Designing a minibinder against an ArsR/SmtB family transcription factor

The target, an ArsR/SmtB family transcription factor from Thiomicrorhabdus, has this sequence: MSELQQSAQFFKALSEPVRLRILNLLLHSDAEICVCALIEALDIPQSVISRHLAYLRKAELVQARREGVWMHYSLHAQMPTMYRSVLAEFKRGSLSEPQLKADFDKIGCVLCVSA

The starting design is a minibinder of 69 residues in three helices: VDEAEIIFMSASAEAWDAFFDNNDDFDDDDDEEAYKRFDEMIEEEFKNVTSEEEYDEALERFRRFFEDD

Computed backbone of the complex, before any changes:
Amino acid sequence: MSELQQSAQFFKALSEPVRLRILNLLLHSDAEICVCALIEALDIPQSVISRHLAYLRKAELVQARREGVWMHYSLHAQMPTMYRSVLAEFKRGSLSEPQLKADFDKIGCVLCVSA
Amino acid sequence: VDEAEIIFMSASAEAWDAFFDNNDDFDDDDDEEAYKRFDEMIEEEFKNVTSEEEYDEALERFRRFFEDD
Repeated sequence: MSELQQSAQFFKALSEPVRLRILNLLLHSDAEICVCALIEALDIPQSVISRHLAYLRKAELVQARREGVWMHYSLHAQMPTMYRSVLAEFKRGSLSEPQLKADFDKIGCVLCVSA
Repeated sequence: VDEAEIIFMSASAEAWDAFFDNNDDFDDDDDEEAYKRFDEMIEEEFKNVTSEEEYDEALERFRRFFEDD
């Protein structure tokens, strides 16, 4: 895959609101987030969340770790500098967007109660 | 969220991982028919899974399905 095609794939991955909502939660988290917490916080059908998580994993923006029957997600450990720069700028302004702020607040509550 | 739902959510995520790993179609965001059909397969295969053993068995069937092409 050419660098141009890789860049196109990256920006295509970011062109979907559901994937941006997922990335927003992972970008603001210091720890892995289980798929169940993502689904509960985003209030989107499970199948849609699962598909977009797999898309993000294939695009190498997130990584998944299975623990028994639990799936945990975090940002991919190795991203090109350009990807990290774009995501950093997205994170910097993201909580000014009402939906992304609501998601951020919701996941904090979900993770606290789940503990 | 009960344990059966956690199992289904995790299995569904791994099933979609297998889908994308077996499809080199990174530009297929607009193929809603393929997504709908695969979603239906996941629901049928995993809707009755309630244990880790059943989870592993169902995933193995999915992986073999992709290998059998």

The site combines a helical surface of the target, including Q46, S50, R51, Y55, R57 and K58, with a strand-and-loop region from A64 to Y73. It is rich in positive charge but also offers nonpolar side chains such as V69 and M71.

All structures and outcomes here are model-based predictions, untested by experiment. Each step edits the running best, the most favorable design so far. Residues belong to the binder unless identified as the target's.

We begin with W16Y and D24P. W16, in helix 1, rests against target S50 and R51, while loop residue D24 grazes target K58. Judged against the starting design, the variant's predicted hold is firmer, and both edits are carried forward. Y16 keeps the same partners, and the P24 backbone hydrogen-bonds to target K58. Elsewhere, S12, D27 and E32 gain contacts with target S50, Y55 and R51, respectively. A smaller ring or a stiffer loop may improve the seating, but we cannot separate their contributions.

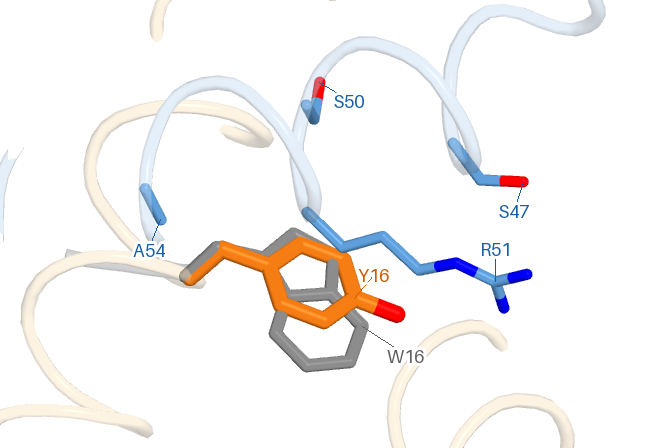
W16Y beside target S50 and R51, with the old side chain gray, the new one orange and target residues blue. Here and below, any dashes link polar atoms that lie close in one sampled model; a bond that most other predictions lack is treated as absent in the text.

The next edit is E14I, in helix 1, where the glutamate only brushes target R66 and M71. Modelled engagement is reduced relative to the running best. I14 packs against target M71, but this apparently does not repay the loss of a negative charge near the arginine.

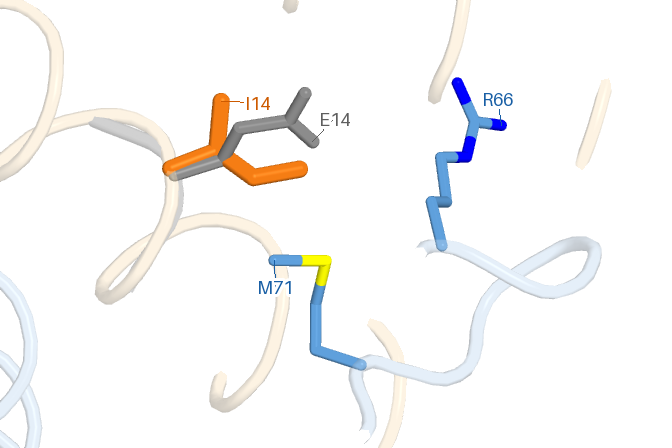
E14I with target R66 and M71.

M9Q changes a helix 1 methionine lying against target C36, I39 and Q46. The variant is predicted to bind on a par with the running best and is not kept. Glutamine reaches the same residues, suggesting that a long, flexible side chain serves here even with a polar tip.

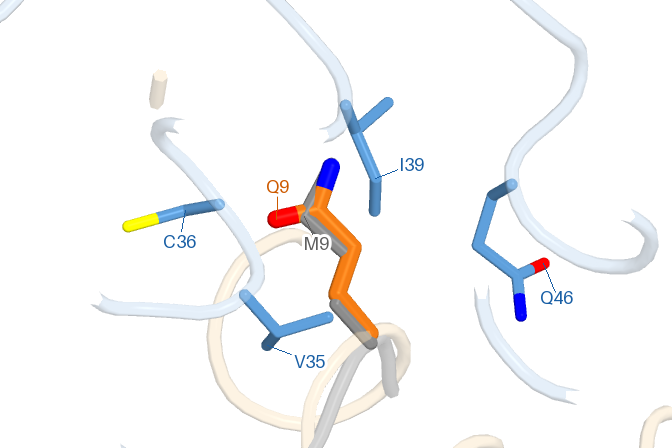
M9Q with target C36, I39 and Q46.

Now consider S12G with Y35S. S12 hydrogen-bonds to target Q46 and S50, and Y35, in helix 2, lies against target R51. Against the running best, the predicted hold is far looser. Both replacements scarcely reach those partners, and the salt bridge from E32 to target R51 disappears. Lost contacts and glycine's poor helix propensity could both contribute.

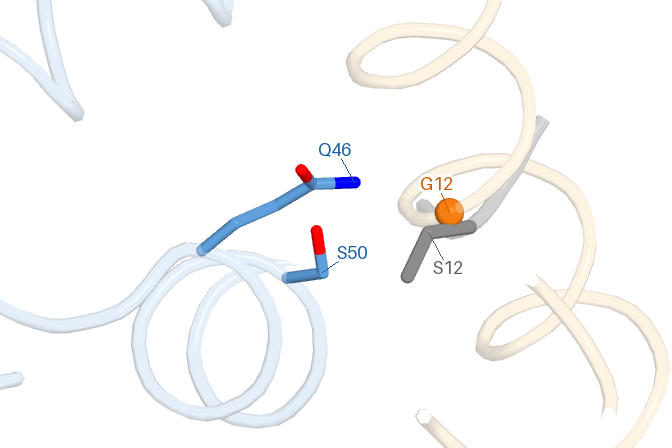
S12G with target Q46 and S50.

V1Q alters the first residue, which has no stable contact with the target. Computed engagement improves, and this variant becomes the running best. Q1 only skims target C36, too little to explain the gain.

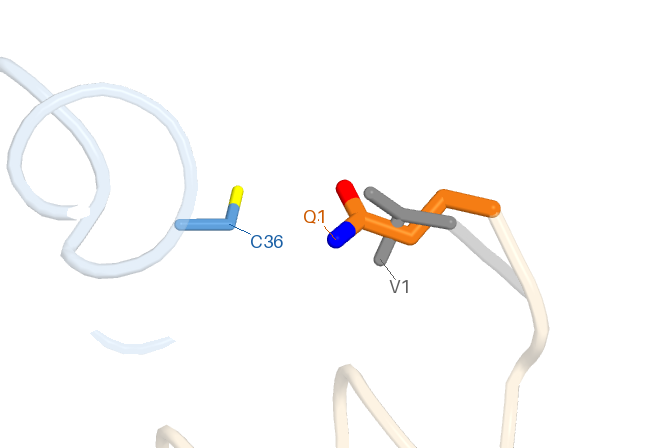
V1Q with target C36.

F20Y adds a hydroxyl to a helix 1 ring that sits on target A54 and K58. Binding is expected to match the running best, which stays unchanged. Y20 also reaches target Y55, so the hydroxyl seems to fit without adding much.

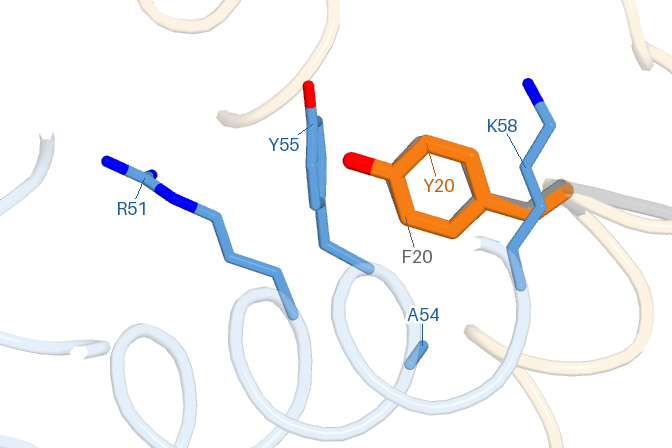
F20Y with target A54, Y55 and K58.

The next step pairs A13E with D27I. The backbone of A13 hydrogen-bonds to target S50. Loop residue D27 forms a salt bridge with target K12 and hydrogen-bonds to both that lysine and target Y55. The predicted hold is far looser than the running best's, and the variant cannot be placed reliably on the target. Glutamate may crowd the space around position 13, and isoleucine cannot supply aspartate's polar bonds; either could be responsible.

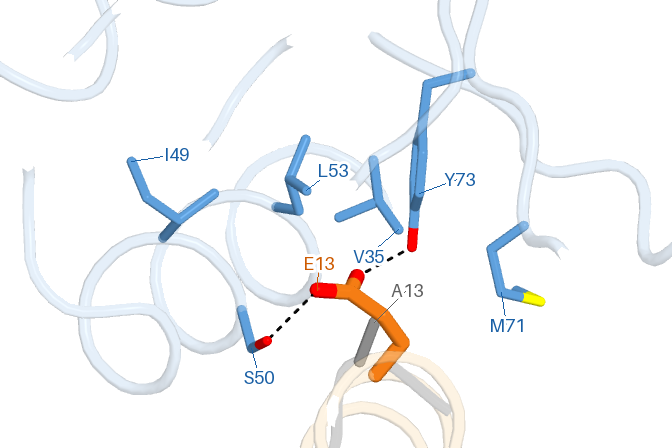
A13E among target V35, I49, S50, L53, M71 and Y73.

E32A and E52N also come together. E32, in helix 2, forms a salt bridge with target R51, while E52, in helix 3, leans on target G68 and V69. Modelled engagement drops sharply. A32 has no lasting contact, N52 hardly meets the target loop, and the binder's Y55 leaves target V69. Shortening these side chains and removing their charge plausibly weakens two separate patches.

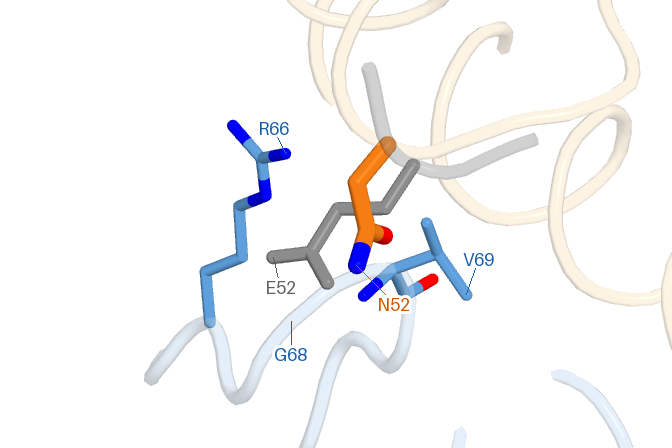
E52N with target R66, G68 and V69.

Y35V replaces the tyrosine lying against target R51. The prediction is for much weaker binding than the running best. Valine still touches the arginine, and D28 gains a salt bridge to it, but I6, S12 and D27 each lose an interaction. A broad ring probably supports the arginine and the surrounding fit better than a short, branched side chain.

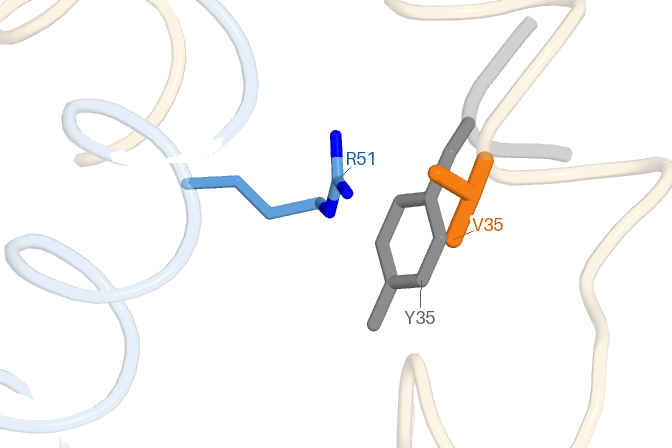
Y35V with target R51.

F26G removes a loop ring that makes only glancing contact with target K58. Judged against the running best, the predicted hold is looser. G26 makes no steady contact, and neighboring D27 loses its hydrogen bond to target Y55. Glycine may leave the loop too mobile to position that aspartate.

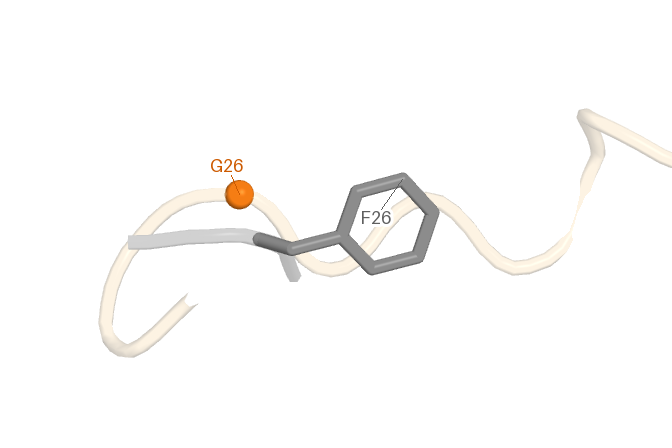
F26G, with no target residue close enough to be drawn.

Next come E14L and D17I, both in helix 1. Here E14 forms a salt bridge with target R66 and touches target M71, while D17 meets target R57 through packing, a salt bridge and a backbone hydrogen bond. Computed engagement is reduced. The new residues still pack on target M71 and R57, but those polar interactions vanish. The result echoes E14I, although this pair alone cannot assign the cost.

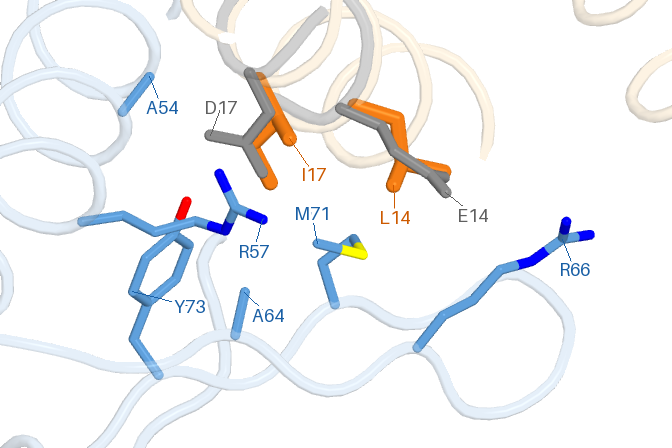
D17I and E14L with target R57, R66 and M71.

I7F enlarges a helix 1 side chain resting on target V69. The variant is expected to bind less tightly than the running best. F7 still meets that valine, but I6 loses contact with it, and S10 loses its packing and hydrogen bond with target M71. The bulkier ring may push the helix away from the strand region.

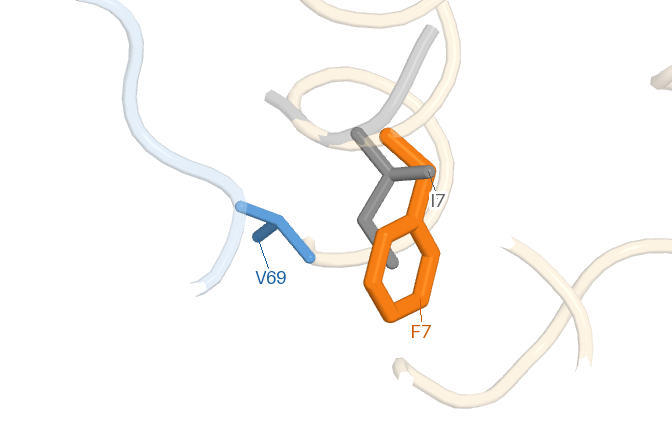
I7F with target V69.

Now D17I is combined with F20Y, editing the aspartate paired with target R57 and the ring on target A54 and K58. The predicted hold is neither firmer nor looser, and the running best stands. I17 retains packing without the salt bridge, and Y20 again reaches target Y55. Since F20Y alone is neutral, the charge at 17 looks dispensable.

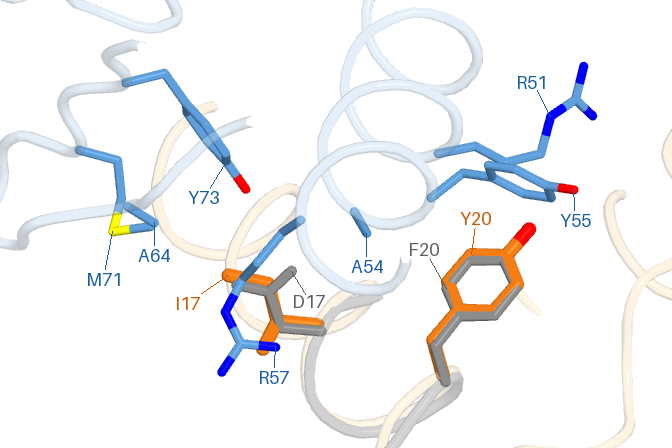
D17I and F20Y with target A54, Y55 and R57.

Y35H and E52Q change the ring on target R51 and the glutamate on target G68 and V69. Modelled engagement falls far below the running best. H35 still touches the arginine, while Q52 barely reaches the loop. Histidine may be too small a platform, and position 52 may need its charge, but neither edit is isolated.

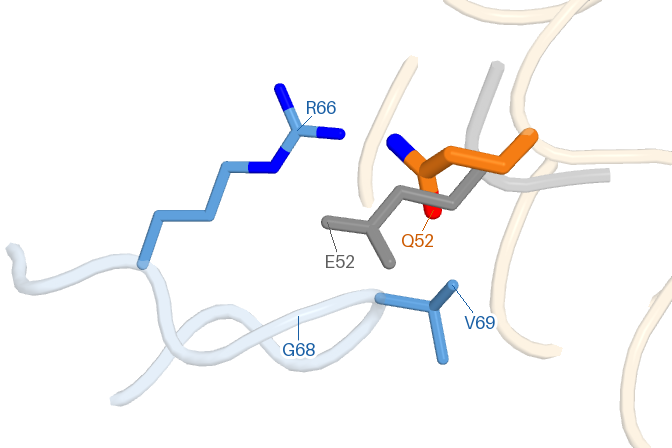
E52Q with target R66, G68 and V69.

F66L changes a helix 3 residue with no steady target contact. The variant is predicted to bind more tightly and becomes the running best. L66 also stays off the target, so the contacts offer no explanation; a change in the binder's own packing is one possibility.

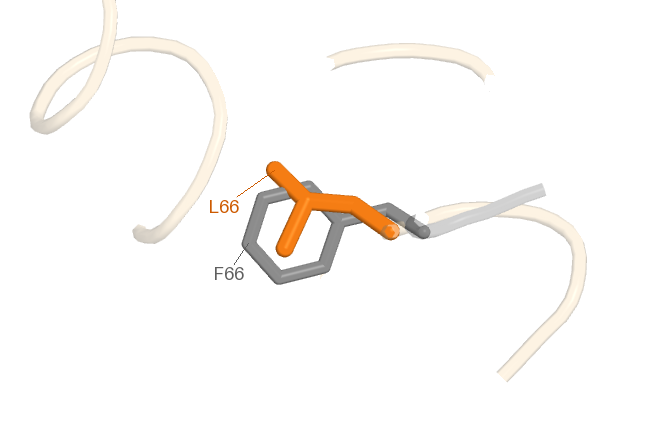
F66L, with no target residue close enough to be drawn.

D17I now appears alone, replacing the aspartate that packs and forms a salt bridge with target R57. The predicted hold is about the same as the running best's, and the edit is not kept. I17 stays against the arginine, and A13 gains contact with target V35. Packing seems sufficient here, which points to E14L as the likelier cost in the earlier pair.

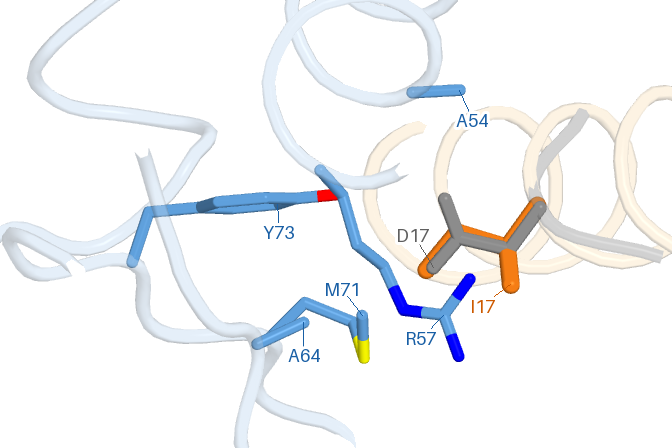
D17I with target A54, R57 and M71.

F8Y modifies a helix 1 ring lying on target Q46. Computed engagement is comparable, so the running best remains. Y8 keeps that contact, and its hydroxyl appears to bring no advantage.

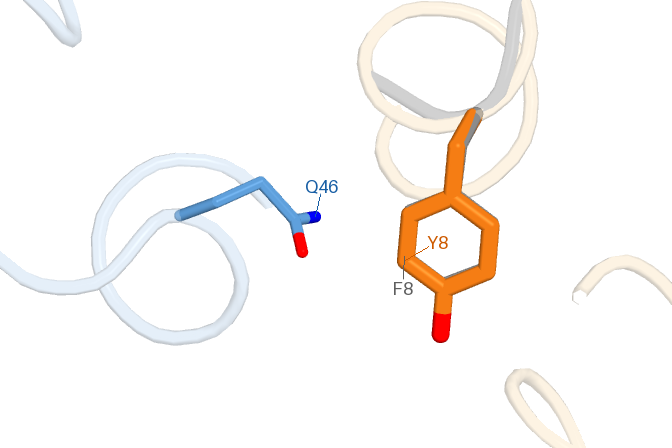
F8Y with target Q46.

F20V shrinks the side chain on target A54 and K58. Binding is expected to be looser than for the running best. V20 touches both, but D27 loses its hydrogen bonds to target K12 and Y55. Since tyrosine is tolerated here, a large ring may help seat the nearby loop.

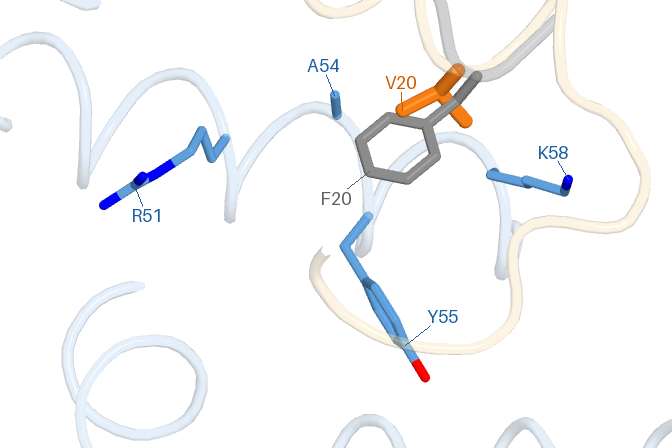
F20V with target A54, Y55 and K58.

The best design overall carries V1Q, W16Y, D24P and F66L and is predicted to bind far better than the start: QDEAEIIFMSASAEAYDAFFDNNPDFDDDDDEEAYKRFDEMIEEEFKNVTSEEEYDEALERFRRFLEDD

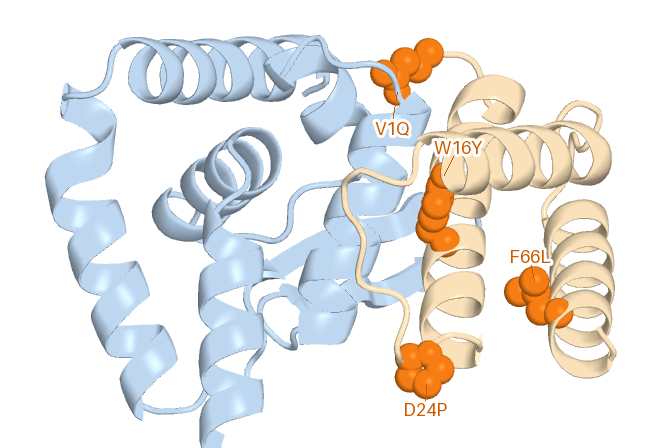
The final complex, with the target pale blue, the binder pale orange and the changed side chains as orange spheres.

For this target, the predictions favor a helix laid across the site with acidic and aromatic residues facing its positive charges. Single edits support tyrosine at 35 against target R51, phenylalanine or tyrosine at 20 over target A54 and K58, glutamate at 14 near target R66, isoleucine at 7 on target V69, and phenylalanine at 26 in the loop. Paired edits suggest, less certainly, keeping small residues at 12 and 13, with serine's hydrogen bonds at 12, and acids at 27, 32 and 52.

Positions 8, 9 and 17 accept the substitutions tried, so not every salt bridge needs preserving. The changes to avoid, on these predictions, are shrinking the rings at 20 and 35, adding bulk at 7, placing glycine at 26, and trading the charge at 14 for nonpolar packing.